# Fitting an antibody to a lysine-rich face of a secreted protein

A lysine offers a binder two kinds of chemistry: a charged tip that favors water or a carboxylate, and a hydrocarbon stem that can lie against a nonpolar group. On this target, a small secreted protein, lysines sit among hydrophobic side chains across a helix and neighboring strands. The problem is deciding where to pair charges and where to cover surface.

Target sequence: MKNWLLAVGLLAIGGQALAAAKPCEELKSEIDAKLKAKGVSGYSLEVVDKGAAGSAKVVGTCDGGRKEIVYSRK

Starting antibody Fv: VH: QVQLVESGGVVVQPGGSLRLSCAASGFTFSSYWMHWVRQAPGKGLEWVSLISAYGSITHYSDSVKGRFTISRDNSKNSLYLQMNSLRTEDTALYYCAKEDFDDDNLFTPSAWGQGTLVTVSS VL: QSVLTQPPSASGTPGQRVTISCSGSSANIGDFLVNWYQHLPGTAPKLLIYSNDERPSGVPDRFSGSKSGTSASLAISGLQSEDEADYYCAAEDSSYAEVFGGGTKLTVL

Structure prediction before any mutation:
């Protein structure tokens, strides 16, 4: 197993960067950058609790799976 | 209807060069990002490269970076892949694919051609 | 080596339900969207599922997708002989591209 995320047992030594769930604002920023690069405008991205998207499109998952990022057009 | 037709696949020797083409019809070619994806014999799909609608953004897999160049000519509805310094592991069926882009289908290559076969052998 | 891990083969008989698994990481399946492709050799690959569980127009509802954690699954209910094909999972990541699984050859017995 070459990747430490695939290591048997617990997280790699230190646990700091690899144990931390990705902050939702970091993931939202990454998704926003992808949309802007593709020339998309007139949208919003919102962080919601898992399962609270309603009819909005889920485009990301963050905070260890507890939150979702939803996309909608204005 | 969307159609993508790849061409230019032939047998070449290692170290050689080859340019693939993809002719597009049935959609506004200049509005969509395009991809090259390949499949080596007996293997799965491998993403190769992409190009933005106006060509200002390009990306390559690490396996081809520095050797392959993606380009497009929107006036001819055509996508290209220039392949230099070819290796035997570049032997594959090469597909072009159109990325869909709407509220339901973000960032997804959804329409593909039938592929063109490149064989790199001595 | 493919970034996502799929079983190399699966099989079922007509009418059965078959599932195909796809294992990745937080950097792809965990954080981003999963797509599935059906590939009949000699033809173009076909988008089967996008955005984890959405079907393009023309794809029967007996095909369904899901994900949980860093794994995704394609389910085919009411299996038909025409479903014999290669199936690939793919996932977005922080780049503009997709990473693929190694593919699963589905045989309909």
């Amino acid at each position: 197993m070459k990747n430490w995320l695939l290591a048997v047992g617990l997280l790699a030594i230190g646990g700091q960067a690899l144990a931390a769930a990705k902050p939702c604002e970091e993931l939202k920023s990454e998704i926003d950058a992808k949309l802007k690069a593709k020339g998309v405008s007139g949208y919003s991205l919102e962080v919601v609790d898992k399962g609270a998207a309603g009819s909005a499109k889920v485009v990301g998952t963050c905070d260890g799976g507890r939150k979702e990022i939803v996309y909608s057009r204005k | 209807q969307v159609q993508l037709v790849e061409s230019g696949g032939v047998v070449v020797q290692p170290g050689g060069s080859l340019r693939l083409s993809c002719a597009a019809s049935g959609f506004t070619f200049s509005s969509y990002w395009m991809h090259w994806v390949r499949q080596a014999p007996g293997k799965g799909l491998e993403w190769v490269s992409l190009i933005s609608a106006y060509g200002s953004i390009t990306h390559y897999s690490d396996s081809v970076k520095g050797r392959f160049t993606i380009s497009r000519d929107n006036s001819k509805n055509s996508l290209y892949l220039q392949m230099n310094s070819l290796r035997t592991e570049d032997t594959a069926l090469y597909y072009c694919a159109k990325e869909d882009f709407d509220d339901d289908n973000l960032f997804t290559p959804s329409a593909w051609g039938q592929g063109t076969l490149v064989t790199v052998s001595s | 080596q493919s970034v996502l891990t799929q079983p190399p083969s699966a099989s079922g008989t007509p009418g059965q339900r078959v599932t195909i698994s796809c294992s990745g990481s937080s950097a792809n399946i965990g954080d981003f969207l999963v797509n599935w492709y059906q590939h009949l050799p000699g033809t173009a690959p076909k988008l089967l599922i996008y955005s984890n569980d959405e079907r393009p127009s023309g794809v029967p509802d007996r095909f369904s997708g899901s994900k949980s954690g860093t794994s995704a699954s394609l389910a085919i209910s009411g299996l038909q002989s025409e479903d014999e094909a290669d199936y690939y999972c793919a996932a977005e990541d922080s780049s503009y591209a997709e990473v693929f699984g190694g593919g699963t050859k589905l045989t309909v017995l």

Nothing here comes from a binding experiment; every structure and effect is predicted. Numbering runs sequentially along each chain. Antibody residues are labeled heavy or light, and unlabeled residues belong to the target.

At the start, heavy CDR3 reaches both the target's helix, around Lys34 and Lys38, and its strands, at Lys57 and Tyr71. The light chain meets Lys22, Leu27, Lys34 and the strand from Lys57 to Thr61. Each design is compared with the working design, the best one so far.

## Heavy D103W

Heavy D103W is a probable improvement in predicted binding to the target. In CDR3, heavy Asp103 forms a salt bridge with Arg73 and a hydrogen bond to Tyr71, packing against both. Tryptophan gives up those polar bonds and lies across Tyr71, Ser72 and Arg73. A broad ring plausibly gains more by covering this strand than a carboxylate gains from an exposed charge pair. The edit joins the working design.

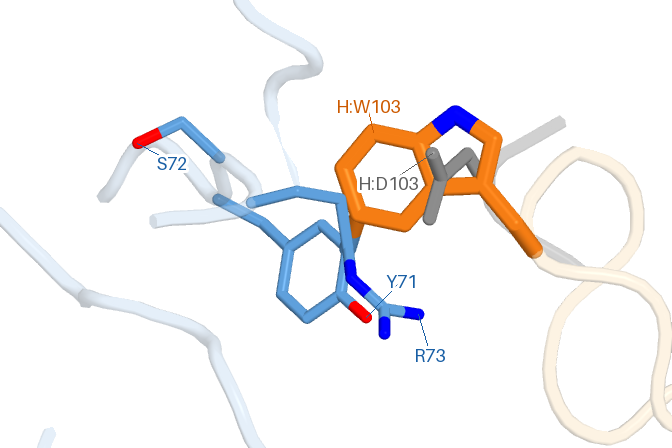
Heavy D103W beside target Tyr71, Ser72 and Arg73, with the old side chain gray, the new one orange and target residues blue. These views use one predicted model apiece and draw its polar contacts as dashes; the text follows the consensus of the predictions, so the two can differ.

## Heavy W103D and light L33P

Heavy W103D with light L33P flags a possible loss of modelled affinity. The restored aspartate only grazes Lys57 and Tyr71. In CDR1, light Pro33 rests on Val59 as the leucine does, while light Ser51 loses its hydrogen bond to Lys57 and light Lys67 gains one to Thr61. Removing the ring probably hurts, though the proline may contribute. Neither edit is kept.

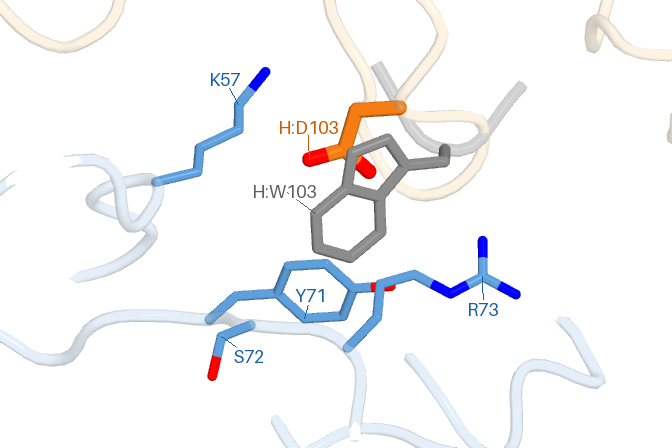
Heavy W103D with target Lys57, Tyr71, Ser72 and Arg73.

## Heavy E99Y and F101W

With heavy E99Y and F101W, predicted binding goes down. In the working design these CDR3 positions converge on Lys38: heavy Glu99 makes a salt bridge, and heavy Phe101 covers both that lysine and Val40. The variant adopts a different pose, with the tyrosine making no stable contact and the tryptophan lying on Lys57, Val59 and Tyr71. Losing the charge pair may unseat the antibody, but added bulk could too. Both edits are dropped.

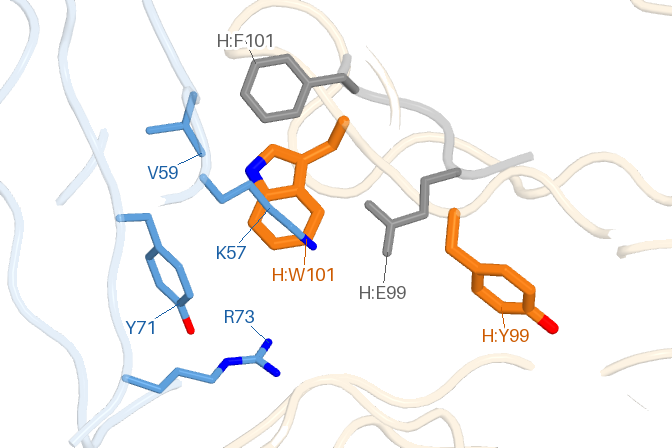
Heavy F101W and E99Y, with the old binder overlaid on the new pose, near target Lys57, Val59, Tyr71 and Arg73.

## Light F32W

Light F32W is predicted to improve binding. In CDR1, light Phe32 packs only against Leu27, whereas tryptophan extends along the helix to Glu30, Ile31 and Lys34 as well. Salt bridges from light Asp31 to Lys22 and from light Glu92 to Lys34 disappear, so wider coverage again seems to outweigh charge pairing. The tryptophan is carried forward.

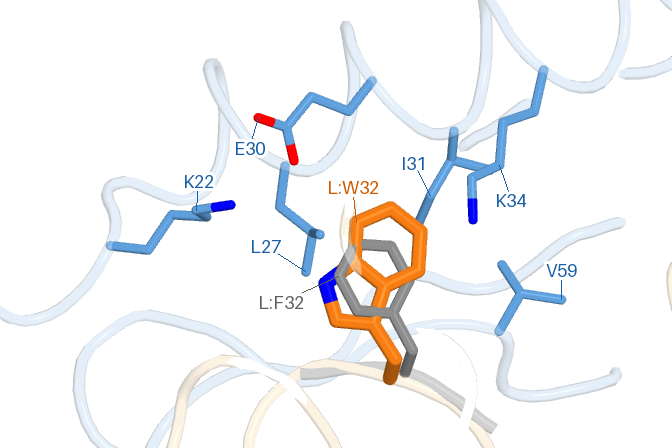
Light F32W among target Leu27, Glu30, Ile31 and Lys34.

## Light S95W

Light S95W raises the possibility of a large loss in computed affinity. In CDR3, light Ser95 makes a backbone hydrogen bond to Lys34. The variant has no reliably modelled pose, so its contacts cannot be read. Perhaps the bulky ring disturbs the loop shape behind that bond. The serine stays.

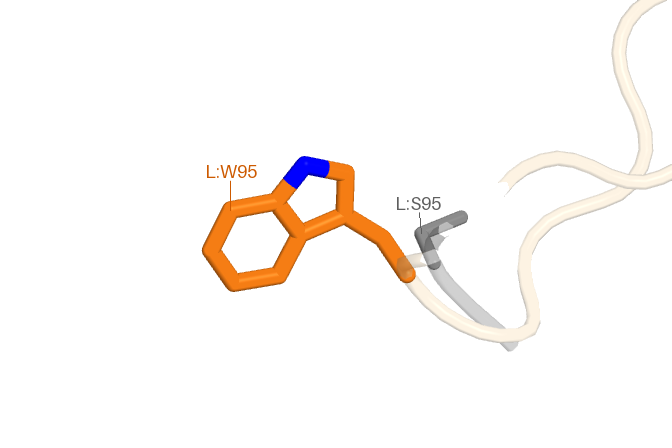
Light S95W overlaid on the earlier design's pose, with no target residue near enough to draw.

## Heavy I57F and light L33I

Predicted binding falls with heavy I57F and light L33I. Heavy Ile57 in CDR2 brushes Ala37, and phenylalanine finds no lasting contact. Light Ile33 still meets Val59, but the surroundings rearrange. Heavy Trp33 leaves Ala37, and heavy Asp104 and light Ser51 lose their hydrogen bonds to Lys57. New bonds to Lys22 and Thr61 apparently fail to compensate. Neither edit can be singled out, and neither is kept.

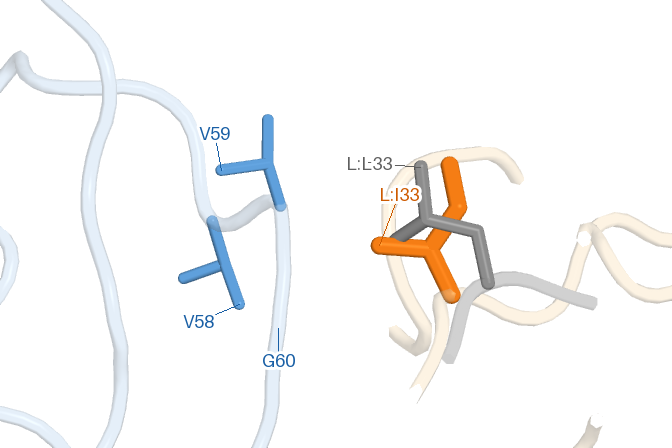
Light L33I beside target Val58, Val59 and Gly60.

## Heavy I57K and light Y50F

Heavy I57K with light Y50F is predicted to be a wash. The new lysine gives up a faint contact with Ala37, and light framework position 50 skims the target's Lys57 with or without its hydroxyl. Both positions appear peripheral, and the working design is unchanged.

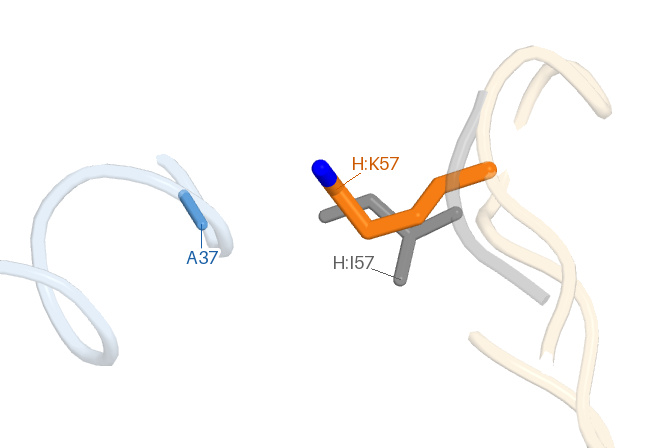
Heavy I57K near target Ala37.

## Light S26N

Light S26N is expected to do little or nothing for affinity. In CDR1, light Ser26 has no consistent target contact, while the longer asparagine reaches Ala20. Touching one small loop residue seems to add little, and the edit is not adopted here.

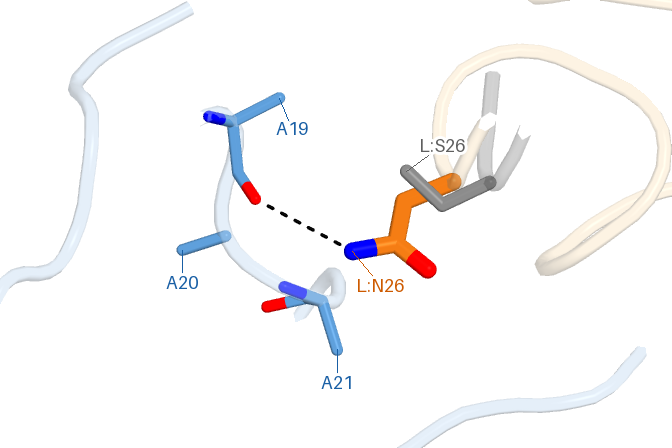
Light S26N beside target Ala19, Ala20 and Ala21.

## Heavy F101H and light D31A

With heavy F101H and light D31A, predicted binding goes up. Histidine relinquishes the phenylalanine's packing on Lys38 and Val40. Light Ala31 preserves the backbone-to-backbone hydrogen bond with Thr61 and adds packing on Lys22 and Leu27. The aspartate it replaces has already lost its salt bridge, so a methyl group may suit this spot better than an unpaired charge. The credit cannot be divided, and both edits enter the working design.

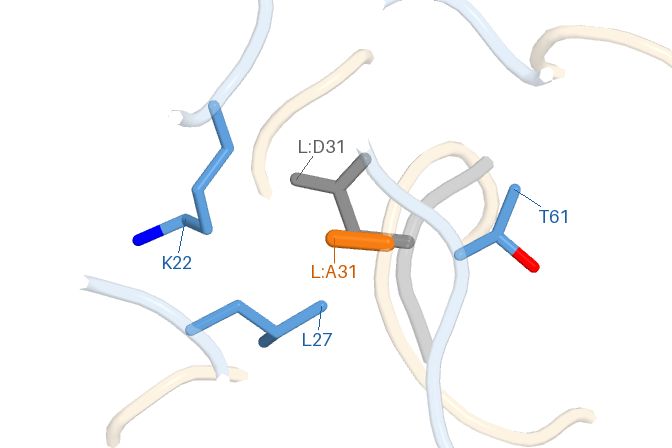
Light D31A with target Lys22, Leu27 and Thr61.

## Light E92Q

Light E92Q is predicted to leave binding about the same. At this stage, light Glu92 in CDR3 only brushes Lys34, as does glutamine. Elsewhere, heavy Leu106 loses contact with Lys57. The charge seems to contribute little, but removing it offers no advantage, so glutamate remains.

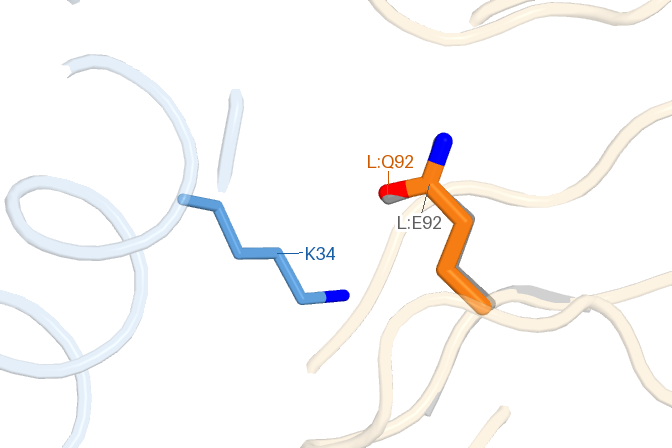
Light E92Q near target Lys34.

## Light G30A

Light G30A looks neutral for modelled affinity. Glycine and alanine at this CDR1 position both just reach Thr61, and heavy Leu106 again slips off Lys57. The loop appears to tolerate a methyl group without profiting from it. Glycine is retained.

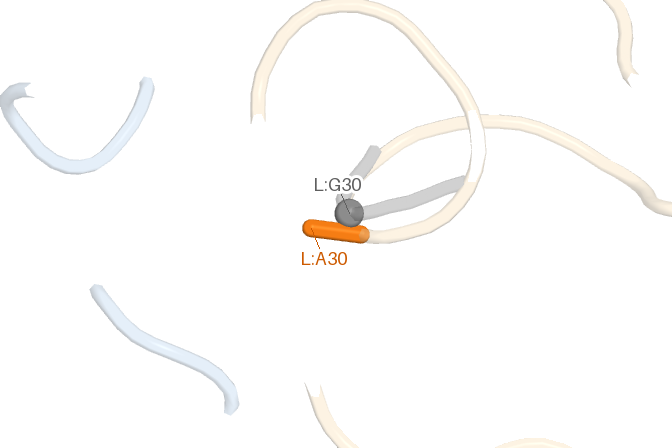
Light G30A, with no target residue near enough to draw.

## Light G30S and S51T

Predicted binding drops sharply with light G30S and S51T. Light Ser30 remains at the fringe of Thr61. In CDR2, light Thr51 packs against Lys57 in place of the serine's hydrogen bond. Threonine still has a hydroxyl, but its branching may orient that group poorly. These small contact changes do not fully explain so large a drop, and either edit could be responsible. Both are discarded.

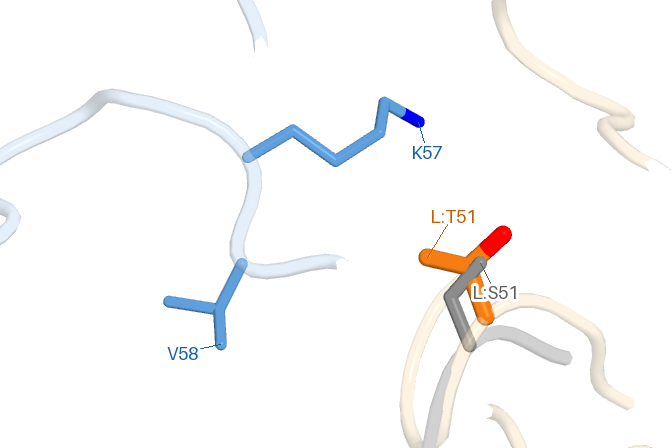
Light S51T beside target Lys57 and Val58.

## Light A31F

Light A31F is expected to impair binding. Like alanine, phenylalanine packs on Lys22 and Leu27 and keeps the backbone bond to Thr61, so the contacts offer no clear explanation. The ring reaches no new partner and may crowd a space suited to a small side chain. Alanine stays.

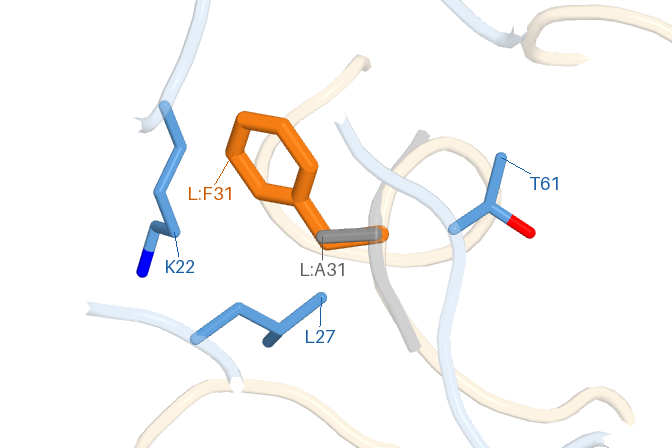
Light A31F with target Lys22, Leu27 and Thr61.

## Heavy E99Q

Heavy E99Q flags a severe loss of predicted affinity. Glutamine is nearly the shape of glutamate but cannot form the salt bridge with Lys38, and no dependable pose emerges. This lone edit suggests that the charge itself matters here, consistent with the earlier setback involving heavy E99Y. The working design keeps its glutamate.

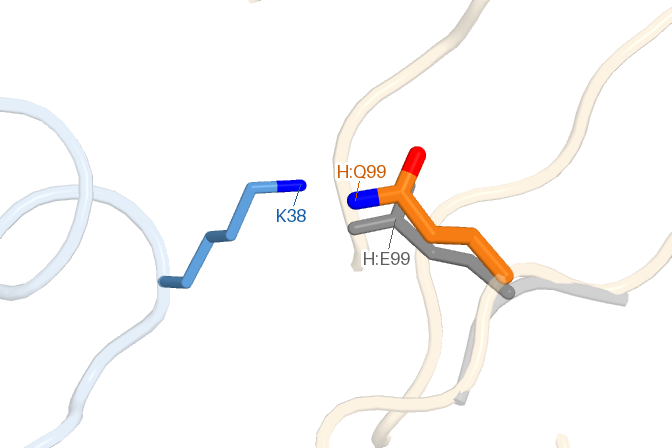
Heavy E99Q overlaid on the earlier design's pose, near target Lys38.

## Heavy P109L and light S26N

Predicted binding rises with heavy P109L and light S26N. Heavy position 109 in CDR3 has no persistent target contact as either residue. Light Asn26 now packs along Ala19, Ala20 and Ala21 and hydrogen-bonds to the Ala19 backbone. Light Ser94 gains hydrogen bonds to Lys22 and Glu30, while heavy Leu106 leaves Lys57.

Light S26N alone changes little in an earlier working design, so the gain may depend on the leucine altering the loop, or on the edits adopted in between. Both edits are carried forward.

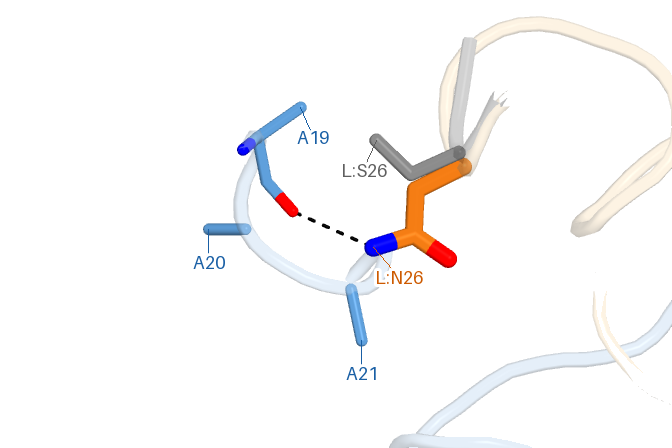
Light S26N alongside target Ala19, Ala20 and Ala21.

## Light S94V and Y96W

Light S94V with Y96W is predicted to impair binding severely. In CDR3, valine lacks the hydroxyl that bonds to Lys22 and Glu30, and only grazes them and Lys34. Tryptophan covers Lys34 and Ala37 just as tyrosine does.

The pose also shifts. Heavy Leu106 moves from Leu35 to Lys38 and Val40, heavy Trp33 leaves Ala37, and heavy Asp104 loses its backbone bond to Lys57, although light Gly30 gains one to Thr61. Lost polar bonds and added bulk are both plausible causes. Neither edit is kept.

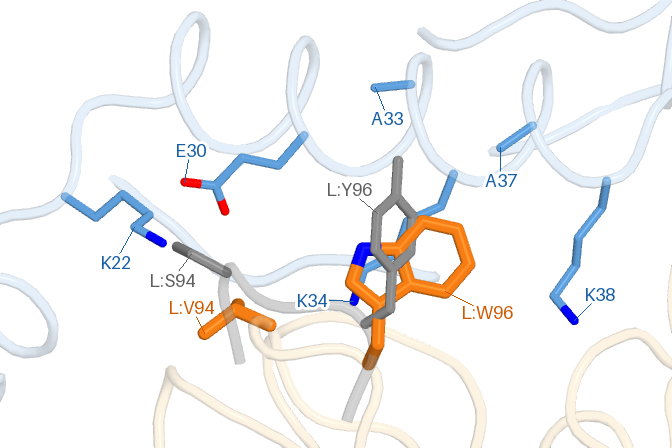
Light Y96W and S94V near target Lys22, Glu30, Lys34 and Ala37.

## Heavy F107L and light G30T

Heavy F107L with light G30T is expected to cost a great deal of affinity. In CDR3, heavy Phe107 spans Lys34, Leu35 and Lys38, whereas leucine reaches only Lys38. Light Thr30 gains a backbone hydrogen bond to Thr61, but light Asn26 loses its hold on Ala19 and Ala20. Uncovering the helix and disturbing light CDR1 could each contribute. Both edits are set aside.

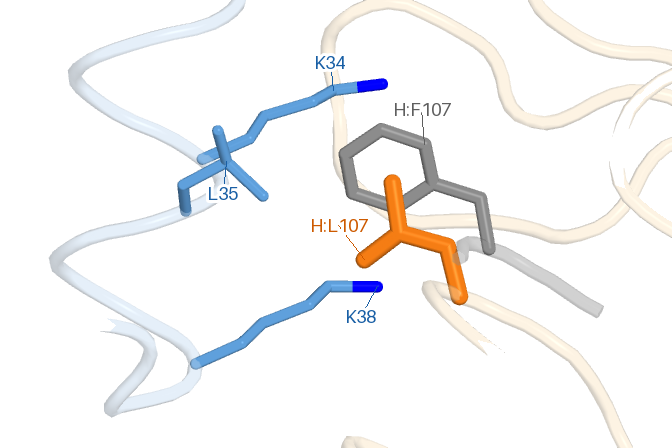
Heavy F107L against target Lys34, Leu35 and Lys38.

## The resulting antibody

The best design comes from the heavy P109L and light S26N step. It carries heavy F101H, D103W and P109L with light S26N, D31A and F32W. Its predicted binding is far better than the start's, and its interface is modelled with confidence.

Final sequence: VH: QVQLVESGGVVVQPGGSLRLSCAASGFTFSSYWMHWVRQAPGKGLEWVSLISAYGSITHYSDSVKGRFTISRDNSKNSLYLQMNSLRTEDTALYYCAKEDHDWDNLFTLSAWGQGTLVTVSS VL: QSVLTQPPSASGTPGQRVTISCSGSNANIGAWLVNWYQHLPGTAPKLLIYSNDERPSGVPDRFSGSKSGTSASLAISGLQSEDEADYYCAAEDSSYAEVFGGGTKLTVL

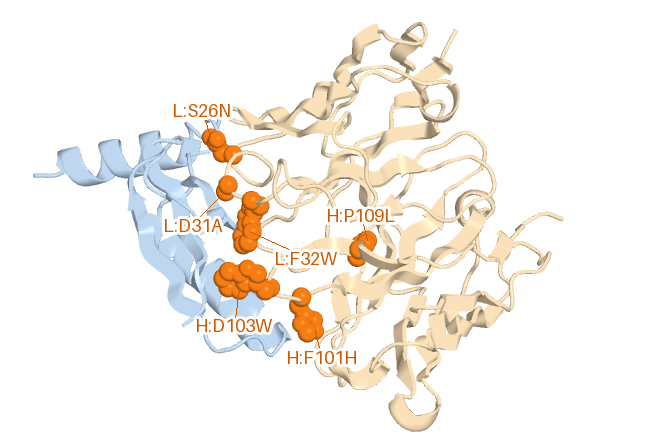
The final complex, with the target pale blue, the binder pale orange and side chains that differ from the start as orange spheres.

In this final model, heavy His101 touches Val40, light Glu92 pairs with Lys34 again, and light Glu54 pairs with Lys57. Contacts that come and go like this deserve less weight than persistent ones.

## What this target wants from a binder

The predictions favor broad aromatic side chains where they reach additional surface: tryptophan at heavy 103 over Tyr71 to Arg73, and at light 32 along the helix from Leu27 to Lys34. Heavy Phe107, heavy Trp33 and light Tyr96 cover the helix from Lys34 to Lys38, while light Leu33 rests on Val59.

The charge most worth preserving is heavy Glu99 opposite Lys38. Light 31 does best small, with its backbone bonded to Thr61. On evidence from paired edits, the predictions also favor serines at light 51 and 94, bonding to Lys57 and to Lys22 and Glu30 respectively, and asparagine at light 26 in the company of heavy Leu109.

They argue against neutralizing heavy 99 or placing large rings at light 31 or 95. More tentatively, they discourage shrinking heavy 107, enlarging light 30 beyond alanine, or replacing light Leu33 with proline or isoleucine.